# Mutating a minibinder against an ApaG domain

The site on this ApaG domain-containing protein from Verrucomicrobiota posed a mixed chemical problem. An exposed β-strand offered backbone groups for hydrogen bonding, while hydrophobic side chains lay among acidic and basic ones. A binder had to cover the oily surfaces without burying the neighbouring charges unpaired.

Target sequence: MKKPSIPLALPGLEVKIERLRFRVTSEEGTDRPLVCQYYLSISNGSDRTVRLRGRKWVLTEQTTGERVVIEGEGIVGSFPELRPGEKFRYSSYHLYRQPTVAEGAYFGEDKDGTPIVVGIPRFRMAAAPEGEADRALP

Starting minibinder, 68 residues: QKNIFDENFSFYELRRRFRRLRRKLKKTGEKFFFQIIRVERKGKVIEYILAFDENGRLLYSLRIVFFF

Structure prediction before any mutation:
């Protein structure tokens, strides 16, 4: 049994990567010109209502081994509440400069204040996904 | 297999850091959503402490450099 301070992973609460889109920013002077736009869904297939409070990302550059750690409150300016059977979808992005592995988790609590965590499937950010346009949309 | 709970993250430490920062900024009366970005390099860490309003507008930023 884990220490009381360790967040509980709920069976049925899961994150799916719906889509990854890659482009190169037009912003000049940046040292991170690559953009990965990610589209995620968080599905609550558990028997508890949860409220998401925060997120953590760890981005690990594959050439240098350097890391960017992101820890933030909320998700896109909100604290989503998910009752059993509910889903939350959103998109956001990471800026990067070389092939990078992204990993992360969302953190929250149930109605009783029990700390909850859900992992984000690890994914690789490269220059462009195979078979997809990386910047221009019709 | 890495477990980000065990190596690089403490949910309680994150909440504690935001409480302290929120208390420091509380006199402004503004509501904040906090974010910390840490860039880890050999012998150096750069930490960005950010606060946003409900609409994503940046209200506060601080850059701290640590050498090891």

All structures and outcomes here were predicted by computation, and none was measured. Each trial mutated the template, meaning the best design up to that point. Mutated residues always belonged to the binder.

## Trial 1: phenylalanine 5 to tyrosine

Phe5, in the binder's first helix, rested against target Val117. The variant ranked about level with the template, which was kept. Tyr5 reached target Ala105 and Phe107 as well, and binder Phe11 met target Gly54, but the wider contact brought no predicted benefit.

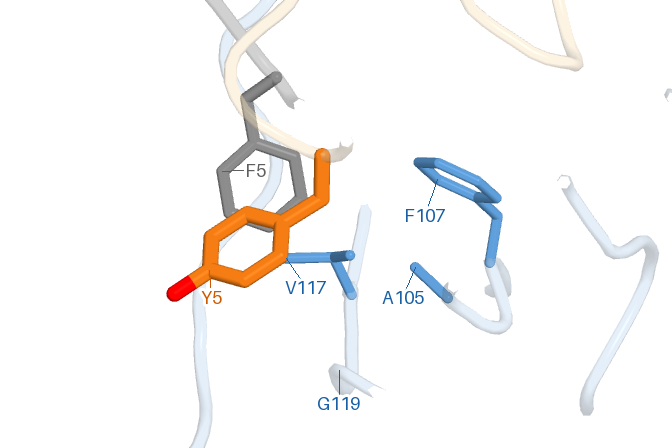
Phenylalanine 5 to tyrosine, with the old side chain gray, the new one orange, and target Ala105, Phe107, Val117 and Gly119 blue. Dashes in these pictures mark polar contacts in a single prediction; the text follows the consensus of the predictions, so the two can differ.

## Trial 2: phenylalanine 11 to isoleucine, tyrosine 12 to glutamate, arginine 22 to leucine, phenylalanine 32 to histidine

In the helix, Phe11 lay on target Phe107, Tyr12 grazed target Pro115, and Arg22 formed a salt bridge with target Glu73, which the binder's loop residue Phe32 also brushed. The predicted effect was strongly negative. No reliable pose emerged. Losing an aromatic contact and a charge pair may have contributed.

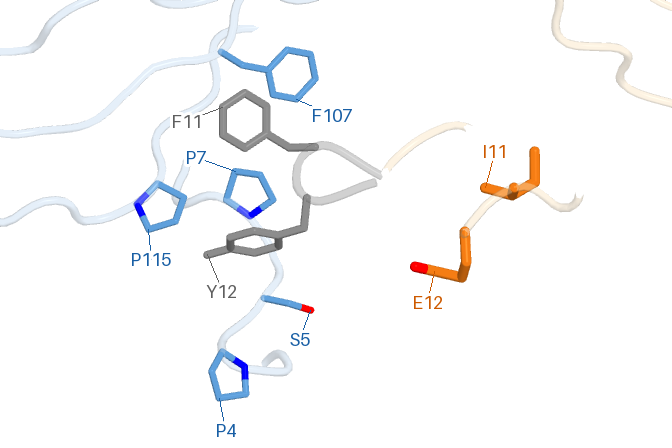
Phenylalanine 11 to isoleucine and tyrosine 12 to glutamate, overlaid on the earlier pose near target Pro4, Phe107 and Pro115.

## Trial 3: lysine 2 to glutamate, phenylalanine 5 to valine

Lys2, ahead of the helix, sat near the like charge of target Arg67, and Phe5 touched target Val117. This pair ranked lower. The binder shifted, neither new residue held a contact, and binder Ile4 and Phe9 lost some packing. Any relief of charge repulsion apparently failed to compensate.

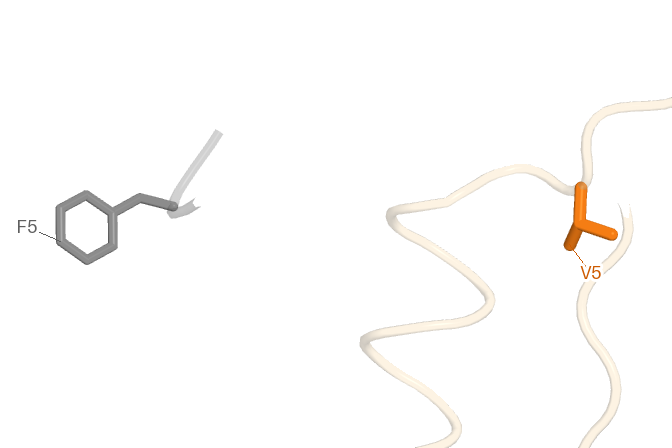
Phenylalanine 5 to valine, with the old binder superimposed on the new pose.

## Trial 4: glutamine 35 to methionine

Gln35, in the binder's first strand, hydrogen-bonded to target Arg55 and lay against target Ile70 and Gly72. The modelled interaction got weaker. The binder adopted a different pose, with Met35 on target Lys56, Val58 and Gly104. Methionine lacks glutamine's polar amide, so the hydrogen bond had probably helped to position the strand.

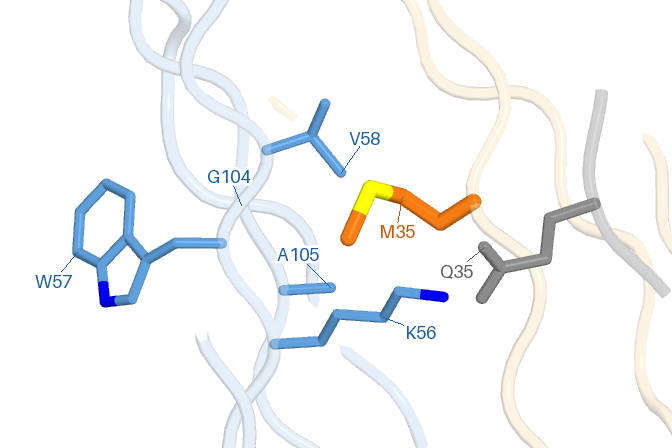
Glutamine 35 to methionine near target Lys56, Val58 and Gly104, with the old binder overlaid on the new pose.

## Trial 5: lysine 2 to isoleucine, isoleucine 4 to arginine, phenylalanine 9 to isoleucine, arginine 41 to glycine

Lys2 neighboured target Arg67, Ile4 touched target Glu103 and Gly104, and Phe9 covered target Lys56, Glu71 and Phe107. On the strand, Arg41 made a salt bridge to target Glu66. The variant was inferior by the score. Its pose shifted, and no replacement engaged the target steadily, suggesting a cost from lost helix packing, lost charge pairing or both.

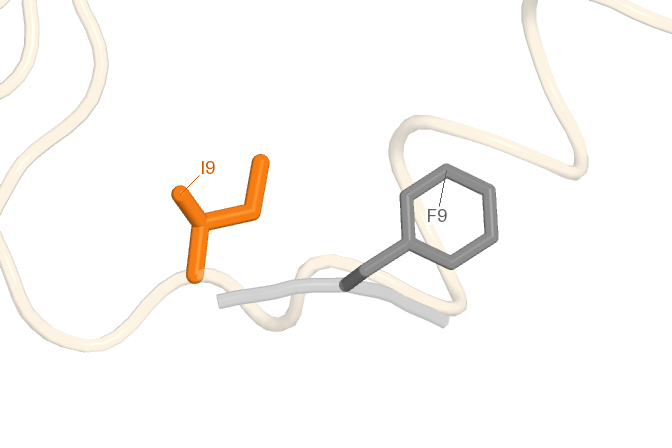
Phenylalanine 9 to isoleucine, with the old binder placed on the new pose.

## Trial 6: isoleucine 36 to threonine, arginine 41 to isoleucine

Ile36 paired its backbone with that of target Glu71, while Arg41 bridged to target Glu66 despite the target's nearby Arg32 and Arg97. These mutations were predicted to destabilize the complex greatly. The binder could not be placed with confidence. Threonine retains the same backbone groups, which made the missing salt bridge a plausible, unproven cause.

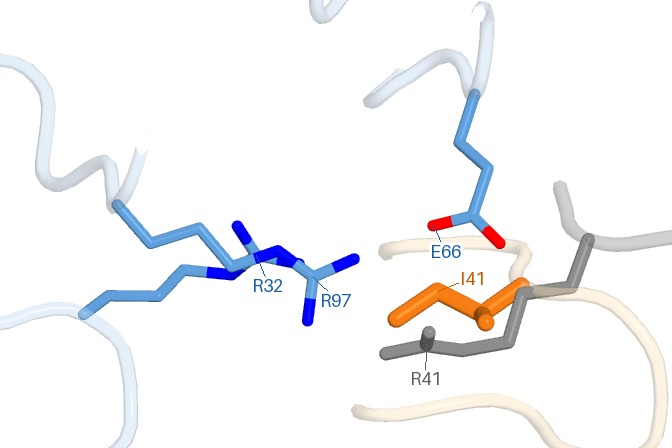
Arginine 41 to isoleucine beside target Arg32, Glu66 and Arg97.

## Trial 7: valine 39 to methionine

Val39 sat on the strand against target Val68. The mutant ranked far lower and had no dependable pose. Valine's short, β-branched side chain favors strands, whereas the longer, flexible methionine may have fitted poorly.

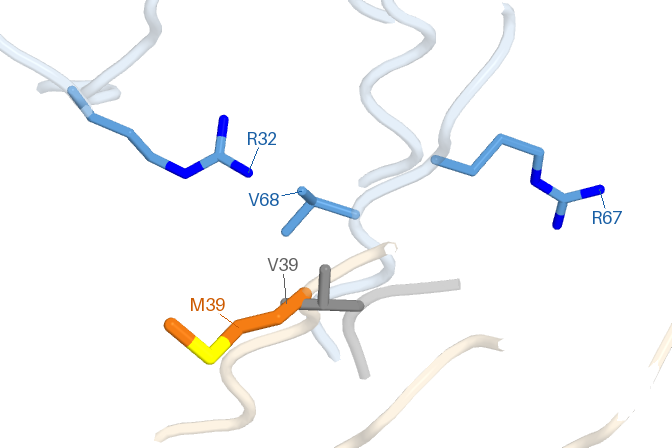
Valine 39 to methionine, overlaid on the earlier pose near target Arg32, Arg67 and Val68.

## Trial 8: phenylalanine 5 to histidine, arginine 38 to lysine

Phe5 contacted target Val117, and Arg38 met target Val69 through packing and backbone hydrogen bonding. The modelled interaction became much weaker. Lysine preserved the charge, but no trustworthy pose remained to show which mutation mattered.

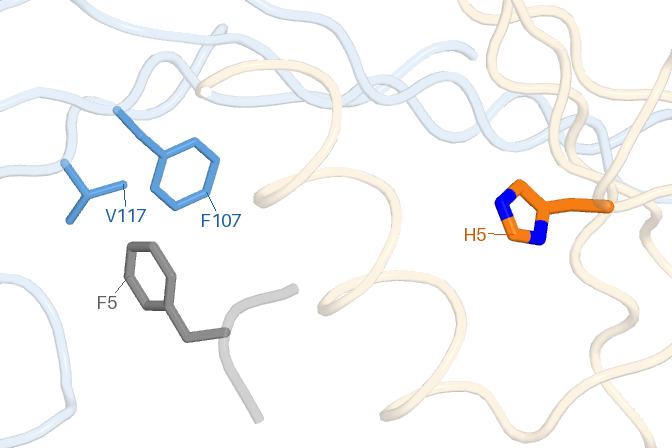
Phenylalanine 5 to histidine, overlaid on the earlier pose near target Phe107 and Val117.

## Trial 9: isoleucine 36 to threonine, isoleucine 37 to methionine, arginine 38 to tryptophan, valine 39 to isoleucine

These consecutive strand residues faced target Glu71, Ile70, Val69 and Val68, respectively. By the score, the result was far inferior. The binder's placement was uncertain, perhaps because reshaping so much of the strand disturbed its pairing.

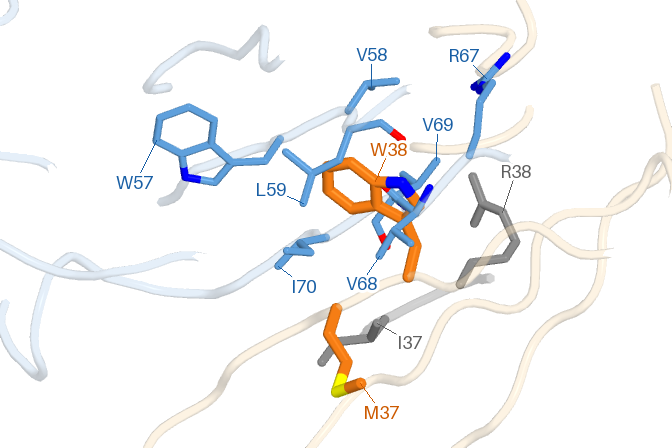
Arginine 38 to tryptophan and isoleucine 37 to methionine, overlaid on the earlier pose along target Val68, Val69 and Ile70.

## Trial 10: phenylalanine 9 to glutamine, phenylalanine 33 to tyrosine

Phe9 leaned on target Lys56, Glu71 and Phe107, and the strand's Phe33 on target loop residues Gly77 and Phe79. A large negative effect was predicted, with no convincing pose. Both mutations added polar groups, which may have been costly to bury.

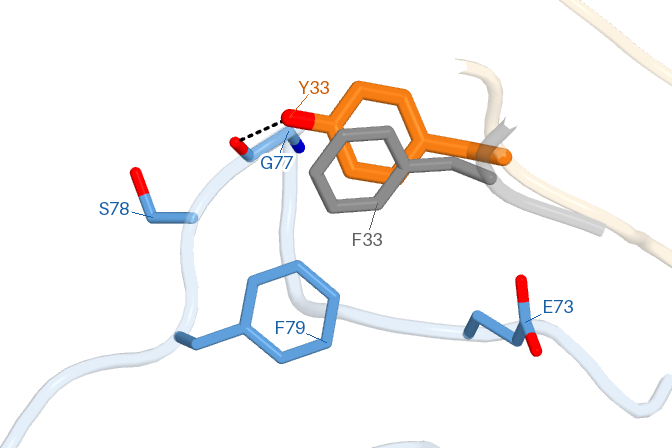
Phenylalanine 33 to tyrosine beside target Gly77, Ser78 and Phe79.

## Trial 11: leucine 14 to serine

Leu14, in the helix, only skimmed target Glu71. The variant ranked higher and became the template. Ser14 made no persistent contact, and binder Phe9 left target Phe107, so the contacts did not explain the gain.

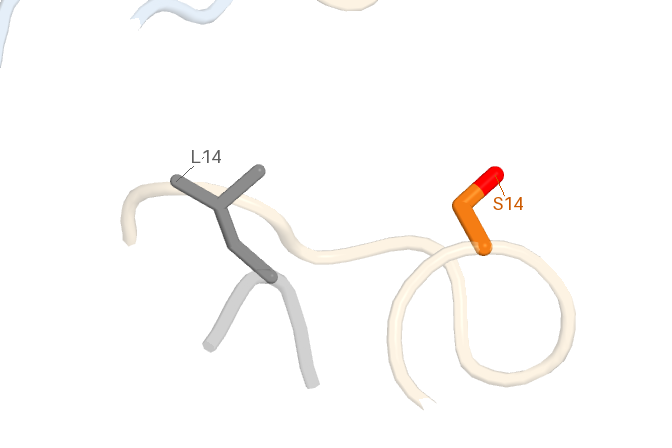
Leucine 14 to serine, with the old binder superimposed on the new pose.

## Trial 12: glutamate 7 to aspartate, asparagine 8 to tyrosine, phenylalanine 11 to tyrosine, lysine 27 to histidine

Of these helix residues, Glu7 and Lys27 had no stable target partner, Asn8 brushed target Phe107, and Phe11 now lay on target Glu71. The modelled interaction got much stronger, and all four mutations were carried forward.

Asp7 formed a salt bridge with target Lys56, and Tyr8 settled against target Pro7, Phe107 and Pro115. Tyr11 touched target Gly54 and Phe107 and hydrogen-bonded to the backbone of target Glu71, while His27 stayed unengaged. Binder Ile4 exchanged a hydrogen bond to target Lys56 for packing on target Val117, and binder Tyr12 reached target Pro4. Aromatic rings fit well against proline and phenylalanine, so this packing and the new polar bonds probably helped, although no mutation was tested alone.

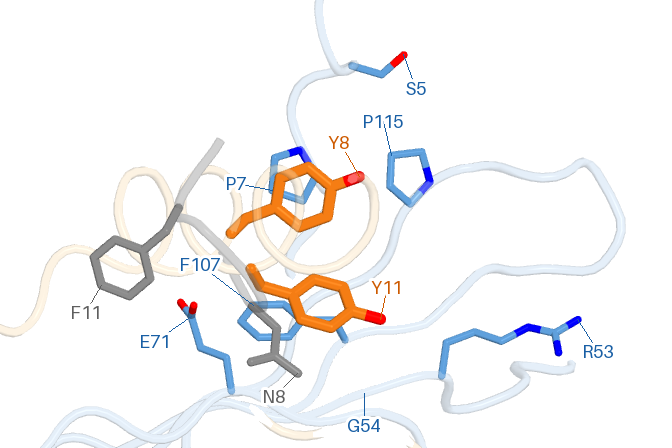
Phenylalanine 11 to tyrosine and asparagine 8 to tyrosine near target Pro7, Glu71, Phe107 and Pro115, with the old binder overlaid on the new pose.

## Trial 13: phenylalanine 5 to glutamate

In this template, Phe5 rested on target Ile6 and Pro7. The predicted effect was roughly neutral, and the mutation was not adopted. Glu5 still touched target Ile6, suggesting that the ring was dispensable here.

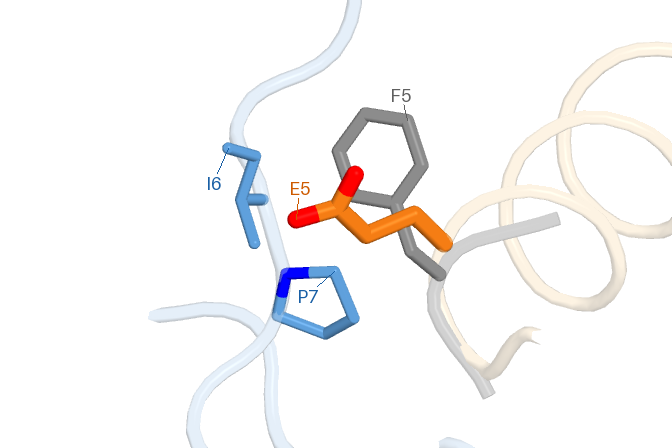
Phenylalanine 5 to glutamate beside target Ile6 and Pro7.

## Trial 14: phenylalanine 34 to tyrosine, glutamate 54 to aspartate

The strand's Phe34 held target Glu73 through packing and backbone hydrogen bonds, and loop residue Glu54 grazed target Gly77. The pair ranked far lower. Tyr34 kept the same contacts, Asp54 had no steady ones, and binder Ser10 lost a hydrogen bond to target Lys56. These small differences left the size of the drop unexplained.

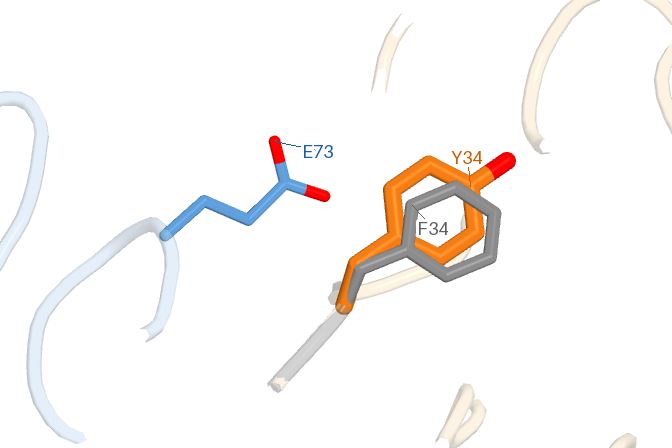
Phenylalanine 34 to tyrosine beside target Glu73.

## Trial 15: isoleucine 4 to leucine, phenylalanine 33 to leucine

Ile4 contacted target Val117, and Phe33 covered target Gly77 and Phe79. The mutations were predicted to stabilize the complex, and both entered the template. Leu4 added target Gly119 to its contacts, while Leu33 kept its predecessor's partners. Better hydrophobic fit at either position was a possible reason. The bond from binder Ser10 to target Lys56 disappeared here too, so it seemed inessential.

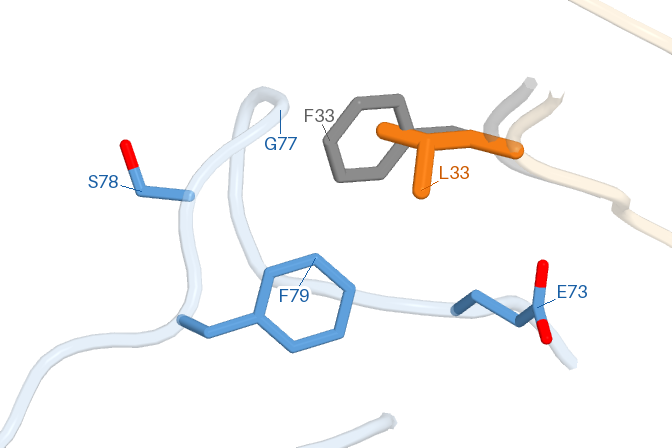
Phenylalanine 33 to leucine beside target Gly77, Ser78 and Phe79.

## Trial 16: serine 14 to histidine, phenylalanine 18 to lysine, isoleucine 37 to tryptophan, arginine 41 to asparagine

Ser14 by now hydrogen-bonded to target Glu71, and the helix's Phe18 lay over target Gly72 and Glu73. Ile37 touched target Ile70, and Arg41 paired with target Glu66. The modelled interaction weakened sharply.

Lys18 gained a salt bridge to target Glu73 and Trp37 spanned target Val68 and Ile70, but His14 disengaged and Asn41 scarcely reached target Glu66. Binder Leu4, Asp7 and Tyr8 also lost target Val117, Phe107 and Pro115, respectively. Together, these losses probably outweighed the new contacts.

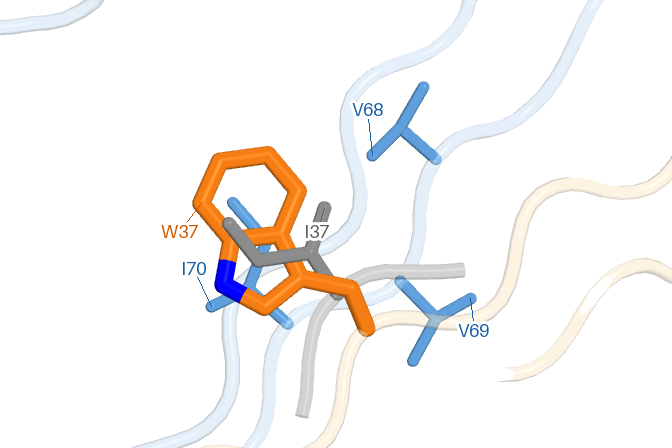
Isoleucine 37 to tryptophan beside target Val68, Val69 and Ile70.

## The final design

The best design came from trial 15, included the mutations of trials 11 and 12, and ranked far higher than the start, with a confidently predicted interface.

Final sequence: QKNLFDDYFSYYESRRRFRRLRRKLKHTGEKFLFQIIRVERKGKVIEYILAFDENGRLLYSLRIVFFF

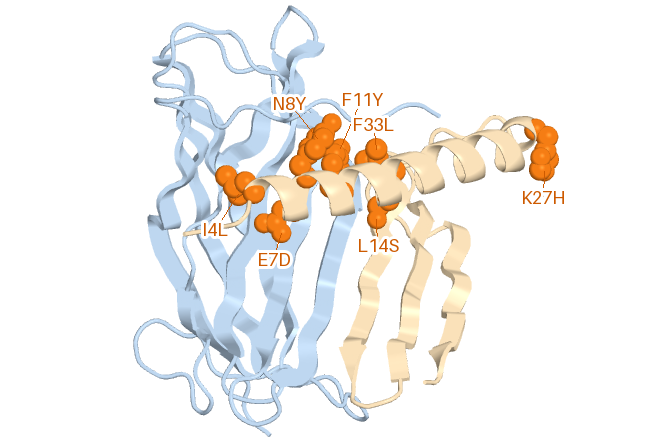
The final complex, with the target pale blue, the binder pale orange, and side chains that differ from the start as orange spheres.

## What the target wanted from a binder

The predictions favored a strand whose residues 34, 36, 38 and 40 paired with the backbone of target Glu73, Glu71, Val69 and Arg67. They preferred polar Gln35 and compact Val39 to methionine. Hydrophobic Leu33 and Ile37 covered target Phe79 and Ile70, while Arg22, Glu40 and Arg41 complemented the charges of target Glu73, Arg67 and Glu66.

On the helix, the favored combination placed aliphatic Leu4 at target Val117, acidic Asp7 at target Lys56, aromatic Tyr8 and Tyr11 around target Phe107, and small, polar Ser14 near target Glu71. Binder position 5 tolerated tyrosine or glutamate.

The predictions argued against bulkier side chains along the paired strand and against removing binder Arg41 or Phe9, although most of that evidence came from combined mutations.